The target is a DsrE family protein.

Target sequence: MANIFMKSSWGSDDPTRAAMVFGHGNALARAGHSIRIFLVGEAAPLAIEAVRASLFPVGWPSLAEQWRECVALGVDILVCDACRQARGVTPESIKDSGARIGTPADFVAGVEWSDKIVAE

Starting minibinder sequence: NEEDNYGYGSPEWYEYQERMYLMRILTRTLRRLIAQYRAARANGDRALMRIKARQIRKVISLLRALA

The predicted pose of the binder on its target:
């Protein structure tokens, strides 16, 4: 078992890449690892249900399905506070998604907590 | 003008801002799906055309729900 910190900046700009952090995170969580995913940039609006419902990765399960599995597996999803504010993502949408707001201090804490880092 | 009706900084103002940004995202997504449908048609890939048509209808439904 390892502590794995993951970062992704992909969202509606590239649905297939957006899905990879969740698909890889789910696979690692099933393997018994502790997973934190930190979403930055274009990934921040993925906390909005309608965004997840609208993104169709090529060759991967739906984004909504993969996000739901992350939450069910206890994957800790953080959404960059500055990135979500810049894109109009409300704290309510983040809370309803099962994610939480992440600050720069949370990013530092995630790196320090981790044994391995995966950046998508 | 809905922004004027909600007052800056109110909960309703933040919900309005999120809705506008979401419409922008869904519109961009719709354009991408239409381009993918056209590429599938050019390749004669009827199965992919049907998949993209279904996805386009889903995104249109999401846009209508925001209206």
């Amino acid at each position: 078992m390892a502590n794995i910190f993951m970062k992704s900046s992909w969202g509606s700009d590239d649905p297939t890449r957006a899905a990879m952090v969740f698909g890889h995170g789910n696979a690692l969580a099933r393997a018994g690892h502790s997973i934190r995913i930190f979403l930055v940039g274009e990934a921040a609006p993925l906390a909005i249900e309608a965004v997840r419902a609208s993104l169709f990765p090529v060759g991967w399960p739906s984004l909504a399905e993969q996000w739901r599995e992350c939450v069910a597996l206890g994957v800790d999803i953080l959404v960059c506070d500055a990135c979500r504010q810049a894109r109009g993502v409300t704290p309510e949408s983040i809370k309803d998604s099962g994610a939480r707001i992440g600050t720069p201090a949370d990013f530092v804490a995630g790196v320090e907590w981790s044994d391995k880092i995966v950046a998508e | 003008n809905e922004e004027d009706n909600y007052g800056y900084g109110s909960p309703e103002w933040y919900e309005y801002q999120e809705r506008m940004y979401l419409m922008r995202i869904l519109t961009r997504t719709l354009r991408r799906l239409i381009a993918q449908y056209r590429a599938a048609r050019a390749n004669g890939d009827r199965a992919l055309m049907r998949i993209k048509a279904r996805q386009i209808r889903k995104v249109i439904s999401l846009l209508r729900a925001l209206a």

All structures and changes in binding described here are computed predictions, not measurements.

The first step is Ile25His, in the binder's first helix, where isoleucine rests against the target's Pro45 and Val51. Swapped into the starting design, the change greatly boosts predicted binding. Histidine keeps the Val51 contact, reaches target Leu55 and hydrogen-bonds to target Ser12 and Ser54. Its ring probably suits this mix of greasy and polar neighbors. The variant becomes the baseline, the best design so far, on which further changes are made.

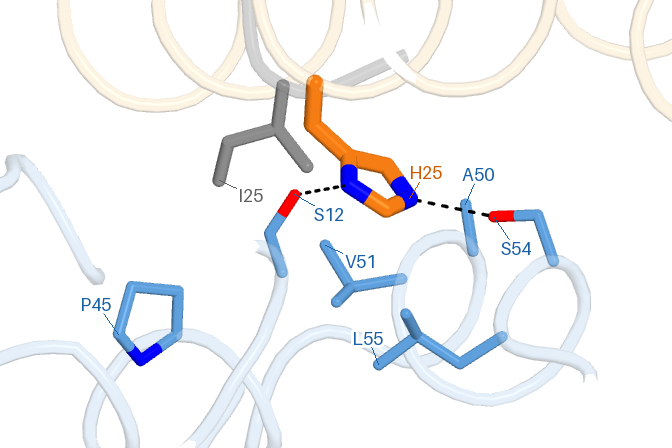
Ile25His near target Ser12, Val51 and Ser54, with the old side chain gray, the new one orange and target residues blue. Throughout, dashed lines are the polar contacts of just the one model drawn; the description keeps to bonds found in a majority of the models.

Next comes Glu18Ile/Arg28Asn/Gln55Val/Leu62Asn. Binder Glu18 hydrogen-bonds to target Thr90 and Ser93, Arg28 forms a salt bridge with target Glu42, Gln55 lies against target Phe56, and Leu62 grazes target Ala50 and Ser54. The variant is predicted to be a far weaker binder than the baseline and is dropped. It cannot be placed reliably on the target. Losing the glutamate's hydrogen bonds is a plausible cause, but no single change can be blamed.

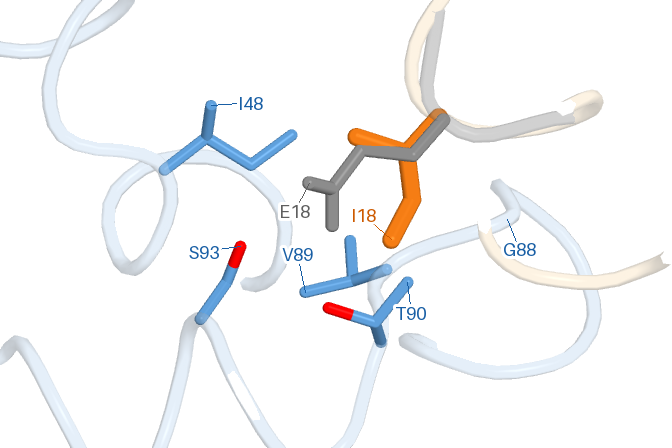
Glu18Ile, laid onto the earlier design's pose, near target Ile48, Thr90 and Ser93.

Tyr21Arg replaces a first-helix ring that contacts target Pro45 and Arg87 and hydrogen-bonds to target Glu42. With this change, the complex is expected to form much less readily. No dependable binding arrangement emerges, perhaps because arginine gives up hydrophobic contact and brings a positive charge near the target's Arg87. Tyrosine stays.

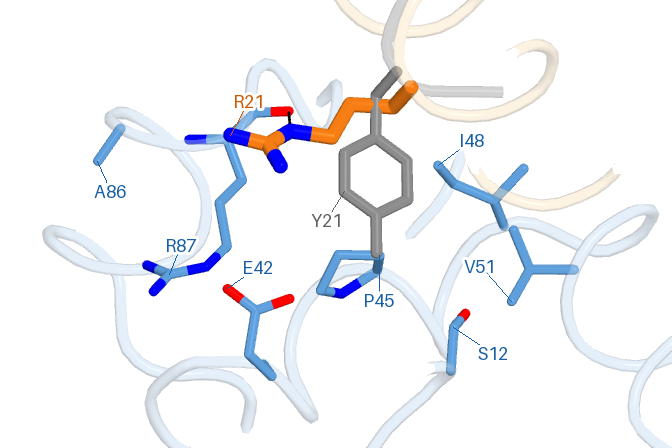
Tyr21Arg among target Glu42, Pro45 and Arg87.

Arg28His alters the binder residue that pairs with target Glu42 and hydrogen-bonds to target Ser12. Against the baseline, predicted binding is about equivalent. Histidine makes no lasting contact, which suggests that the salt bridge adds little, as is common when water competes for the charges. The change is not kept.

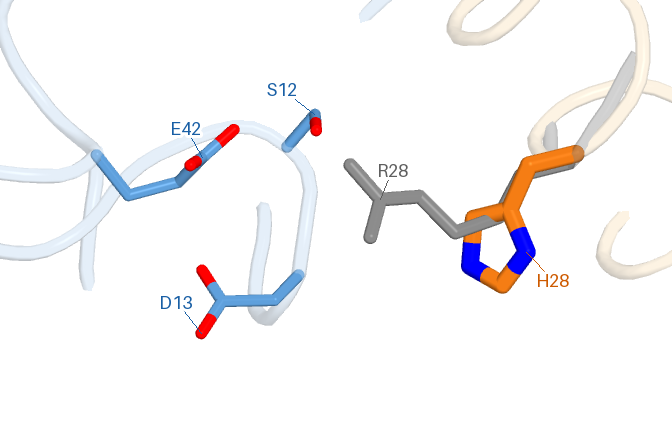
Arg28His beside target Ser12, Asp13 and Glu42.

Leu62Phe enlarges a second-helix residue that only skims target Ala50 and Ser54. The computed outcome is no real change in binding. The ring settles against both residues and target Ala53, and binder Lys58 gains a hydrogen bond to that alanine's backbone. These added contacts bring no evident benefit, and Leu62 remains.

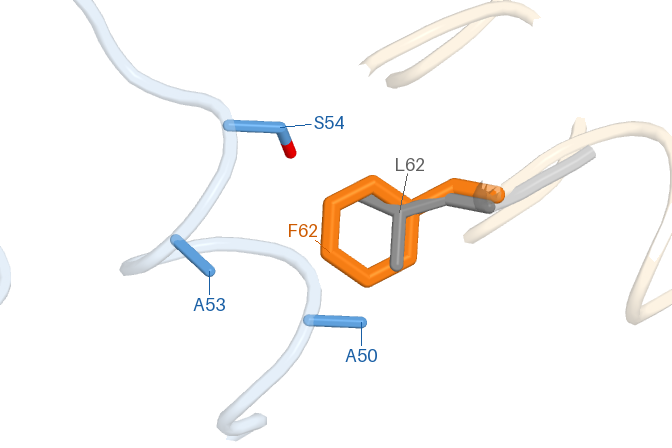
Leu62Phe with target Ala50, Ala53 and Ser54.

Thr29Val exchanges a hydroxyl for a methyl group on the first helix, where threonine lightly touches target Ser12 and Ser54. Introduced into the baseline, it boosts predicted binding. Valine only brushes target Ser54 and Leu55, but binder Tyr21 and Leu22 now reach target Ile48, and binder Val59 meets target Phe56. A less polar side chain may let the helix seat better, even though Tyr21 loses its hydrogen bond to target Glu42. Val29 is carried forward.

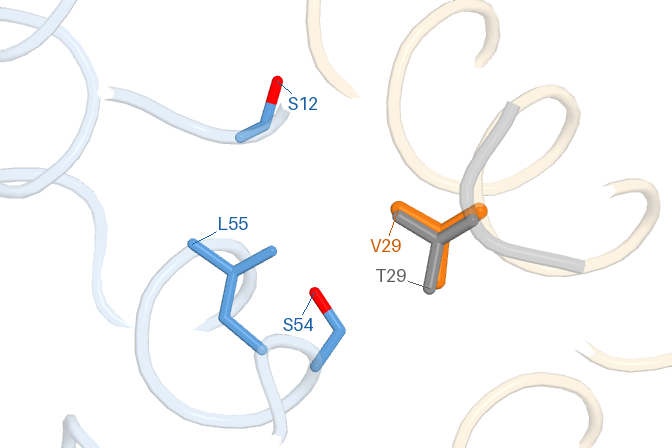
Thr29Val near target Ser12, Ser54 and Leu55.

His25Ile removes the ring that now contacts target Val51 and Leu55 and hydrogen-bonds to target Ser54. This variant of the baseline is modelled as a much weaker binder. Isoleucine returns to target Pro45 and Val51 and has no side-chain group to bond with the serine. That supports the inference that histidine's polar contact matters in these surroundings, and His25 is retained.

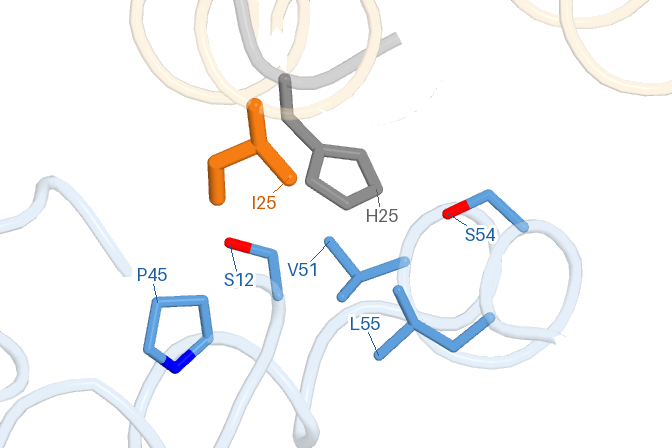
His25Ile amid target Pro45, Val51, Ser54 and Leu55.

Leu22Ala trims a first-helix side chain lying against target Ile48 and Ala50. After the change, the complex is predicted to form about as readily. Alanine keeps only a faint contact with Ile48, so the leucine's bulk seems to offer little net benefit. The baseline is unchanged.

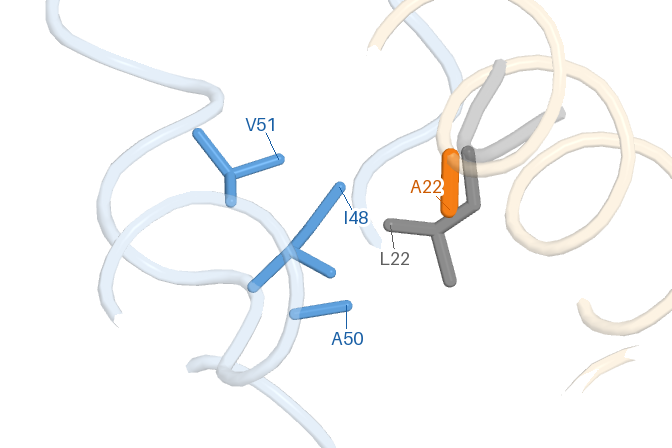
Leu22Ala beside target Ile48, Ala50 and Val51.

Gly7Glu adds a charge to a binder loop, at a position with no persistent target contact. Compared with the baseline, modelled binding is much the same. Glutamate also finds no partner, probably because it is too far from the interface, and it is not adopted.

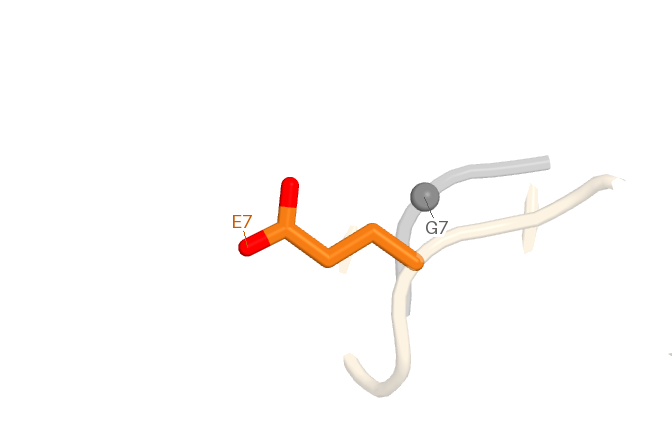
Gly7Glu, with no target residue close enough to be drawn.

Glu15Arg/Gln17Lys/Tyr21Leu/His25Ile reworks a stretch of the first helix. Binder Glu15 and Gln17 graze target Thr90 and Gly88 respectively, Tyr21 rests on target Pro45 and Ile48, and His25 hydrogen-bonds to target Ser54. The predicted outcome is a gain in binding, and all four changes enter the baseline. Arg15 has no steady partner here, Lys17 skims target Gln85 and Gly88, Leu21 meets target Pro45 and Arg87, and Ile25 sits against target Pro45 and Val51.

His25Ile alone was very costly on the same baseline, so something among the other changes must compensate. Leu21 and Ile25 may fit well together around the target's Pro45, but the individual contributions cannot be separated.

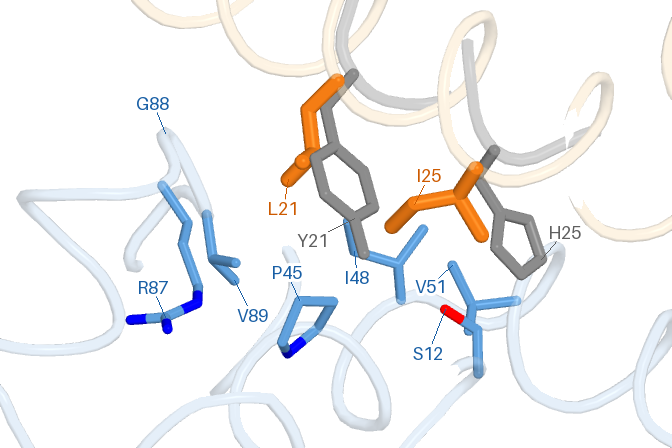
Tyr21Leu/His25Ile with target Pro45, Ile48, Val51 and Arg87.

The next step is Glu18Asn/Arg24Gly/Ile25Met/Arg28Pro. Binder Glu18 hydrogen-bonds to target Thr90 and Ser93, Arg24 brushes target Arg87, Ile25 contacts target Pro45 and Val51, and Arg28 engages target Ser12 and Glu42. Placed in the baseline, these changes severely impair predicted binding and are discarded. The binder's position becomes uncertain. Glycine and proline both tend to destabilize helices, and asparagine may be too short for the glutamate's bonds, so several causes are possible.

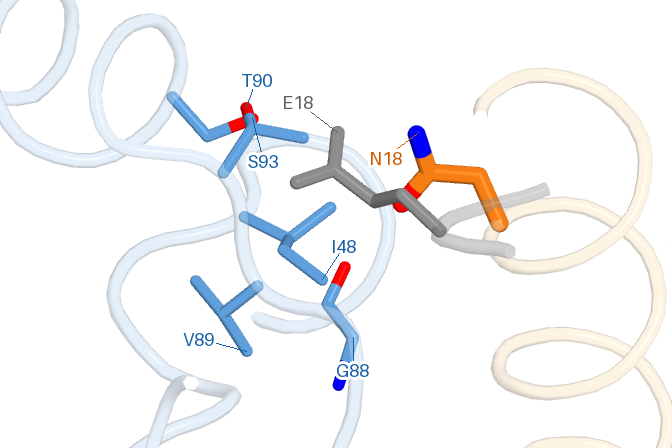
Glu18Asn near target Ile48, Thr90 and Ser93.

Leu22Ala is now tried alongside binder Leu21 and Ile25, with Leu22 still against target Ile48 and Ala50. The variant is predicted to be a stronger binder and becomes the baseline. Alanine hardly reaches target Ile48 and Val51, but binder Glu18, Leu21 and Leu26 gain contacts with target Val89, Ile48 and Ala50 respectively. A small residue may let these neighbors approach more closely. Since the same change was neutral earlier, the benefit apparently depends on the surrounding side chains.

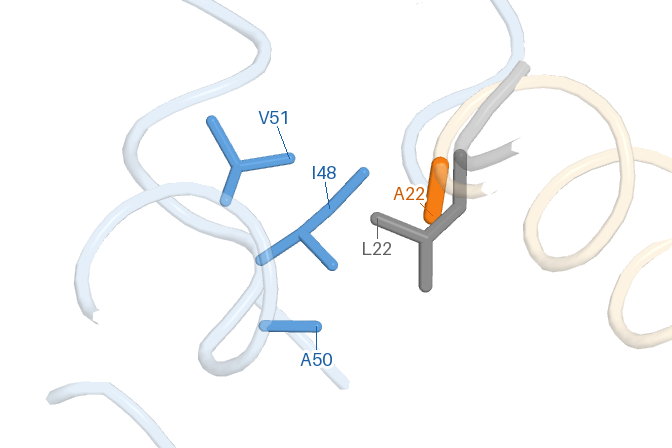
Leu22Ala facing target Ile48, Ala50 and Val51.

Ala22Phe puts a large ring where alanine just skims target Ile48 and Val51. With it, the complex is expected to form far less readily. Phenylalanine contacts target Ala50, Val51 and Ser54, but binder Leu26 loses its hold on the first two, and binder Leu21 leaves target Ile48. The ring probably acts as a wedge, displacing more useful contacts. Ala22 stays.

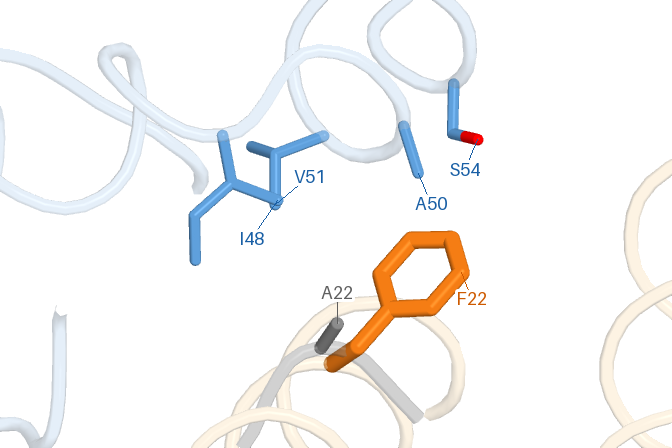
Ala22Phe among target Ile48, Ala50, Val51 and Ser54.

Leu21Pro changes the binder leucine that lies against target Ile48 and Arg87. Relative to the baseline, predicted binding is far weaker. Proline makes only glancing contact with target Arg87 and Gly88. It likely both removes hydrophobic contact and distorts the helix, since it lacks a backbone amide hydrogen. Leu21 is kept.

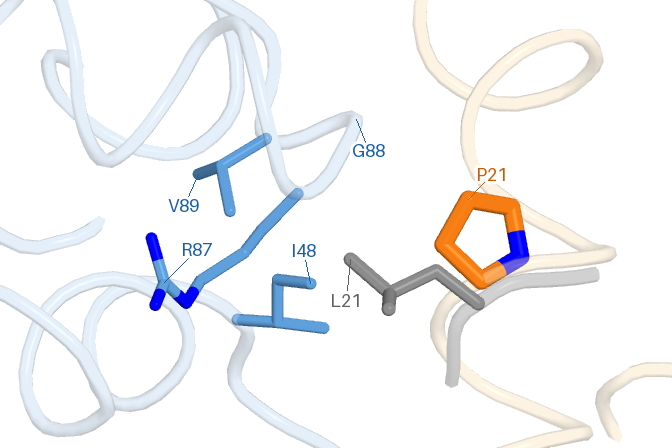
Leu21Pro near target Ile48, Arg87 and Gly88.

Gln55Glu places a negative charge on the second helix, where glutamine leans on target Phe56. The modelled result is essentially unchanged binding. Glutamate touches the same ring, presumably through the methylene groups common to both side chains. The baseline keeps glutamine.

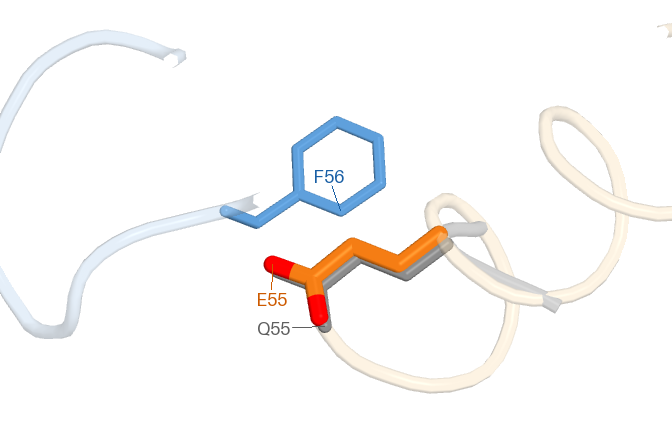
Gln55Glu beside target Phe56.

Gln55Phe replaces that same glutamine, next to target Phe56, with an aromatic residue. Swapped into the baseline, it does not appreciably alter predicted binding and is set aside. The two rings meet, and binder Arg32 gains contact with target Asp13, but the position seems fairly indifferent to side-chain chemistry.

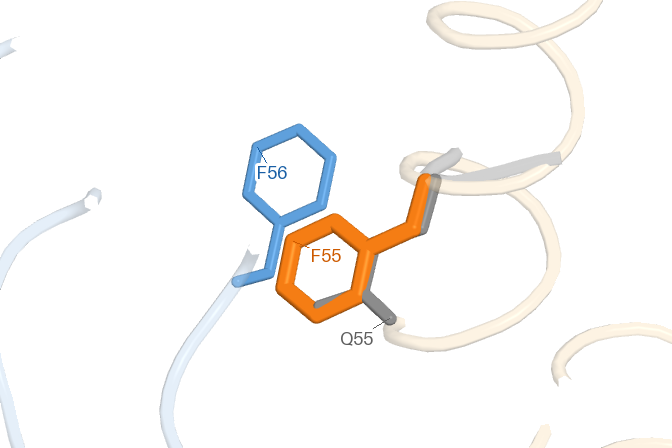
Gln55Phe beside target Phe56.

Asn1Ser changes the binder's first residue, which has no regular contact with the target. The variant is predicted to be about as effective a binder as the baseline. Serine likewise stays unengaged, which probably explains the result, and Asn1 remains.

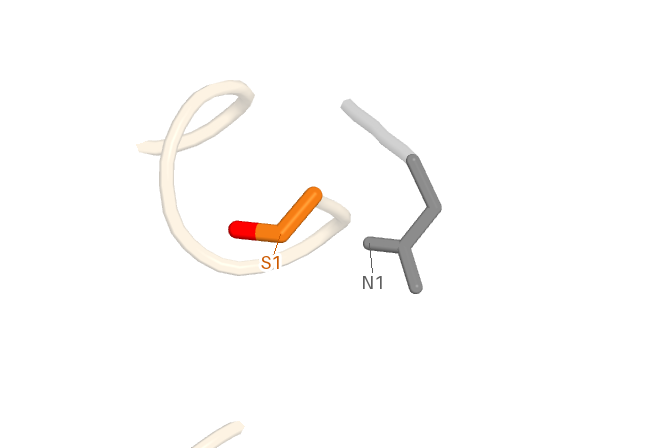
Asn1Ser, with the old binder laid onto the new pose and no target residue near enough to be drawn.

Tyr14Lys replaces a first-helix ring that grazes target Thr90. Following this change, the complex is expected to form about as readily. Lysine lightly touches target Gly88 and Thr90, suggesting a rim position where neither side chain contributes much. The change is not carried forward.

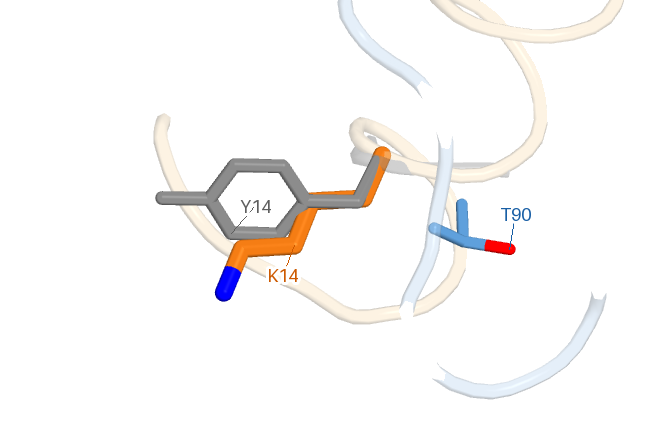
Tyr14Lys near target Thr90.

Arg15Asp/Ile25Lys/Val29Arg/Leu33Phe runs along the first helix. In this baseline, binder Arg15 hydrogen-bonds to target Thr90 and Ser93, Ile25 rests on target Pro45 and Val51, Val29 meets target Ser54, and Leu33 brushes target Phe56. Against the baseline, computed binding is much weaker, and the set is dropped. No reliable placement is found. Burying long, charged side chains at binder positions 25 and 29 is a likely cost, although neither change is tested alone.

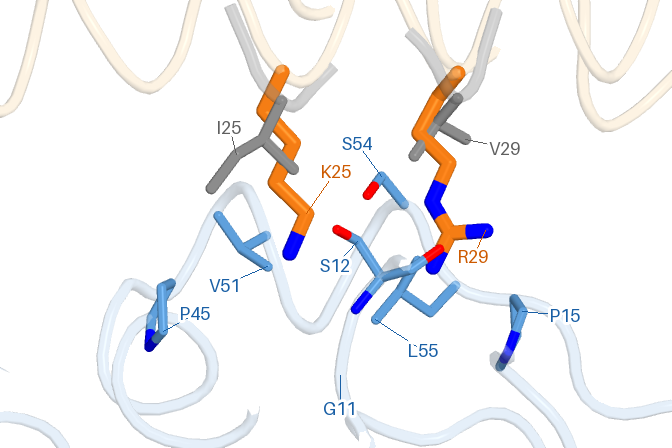
Ile25Lys/Val29Arg, laid onto the earlier design's pose, near target Ser12, Pro45, Val51 and Ser54.

The best design overall carries Glu15Arg/Gln17Lys/Tyr21Leu/Leu22Ala/Thr29Val. It is predicted to bind far better than the start, and its interface is modelled with confidence.

Final sequence: NEEDNYGYGSPEWYRYKERMLAMRILTRVLRRLIAQYRAARANGDRALMRIKARQIRKVISLLRALA

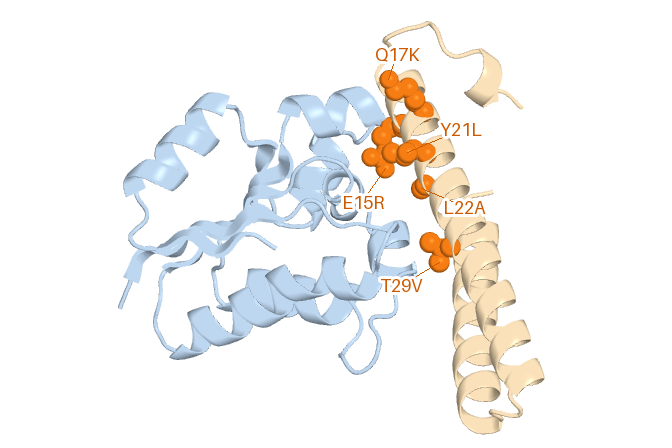
The whole final complex, with the target pale blue, the binder pale orange and the side chains that differ from the start as orange spheres.

Against this target, the predictions favor an unbroken first helix with a compact, mostly hydrophobic face. Binder Leu21 covers target Ile48 and Arg87, Ile25 meets target Pro45 and Val51, Leu26 spans target Ala50, Val51 and Ser54, and Val29 also lies against that serine. These positions are best chosen together. Histidine is strongly preferred at 25 in the designs with Tyr21, whereas isoleucine serves alongside Arg15, Lys17 and Leu21, the same setting in which a small alanine at 22 helps.

Polar contacts flank this face. Binder Glu18 and Arg15 hydrogen-bond to target Thr90 and Ser93, and binder Arg32 to the backbone of target Ser12. Keeping Glu18 looks prudent, though it was only replaced along with other residues. The second helix covers target Ala50, Ala53, Ser54 and Phe56, with no predicted gain from aromatic rings at binder positions 55 or 62. Binder positions 1, 7, 14 and 28 also tolerate the single changes tried.

The predictions disfavor arginine or proline at binder position 21 and a bulky ring at 22. Less certainly, because those changes came in groups, they also argue against charged side chains at 25 and 29 and helix-breaking residues elsewhere in the first helix.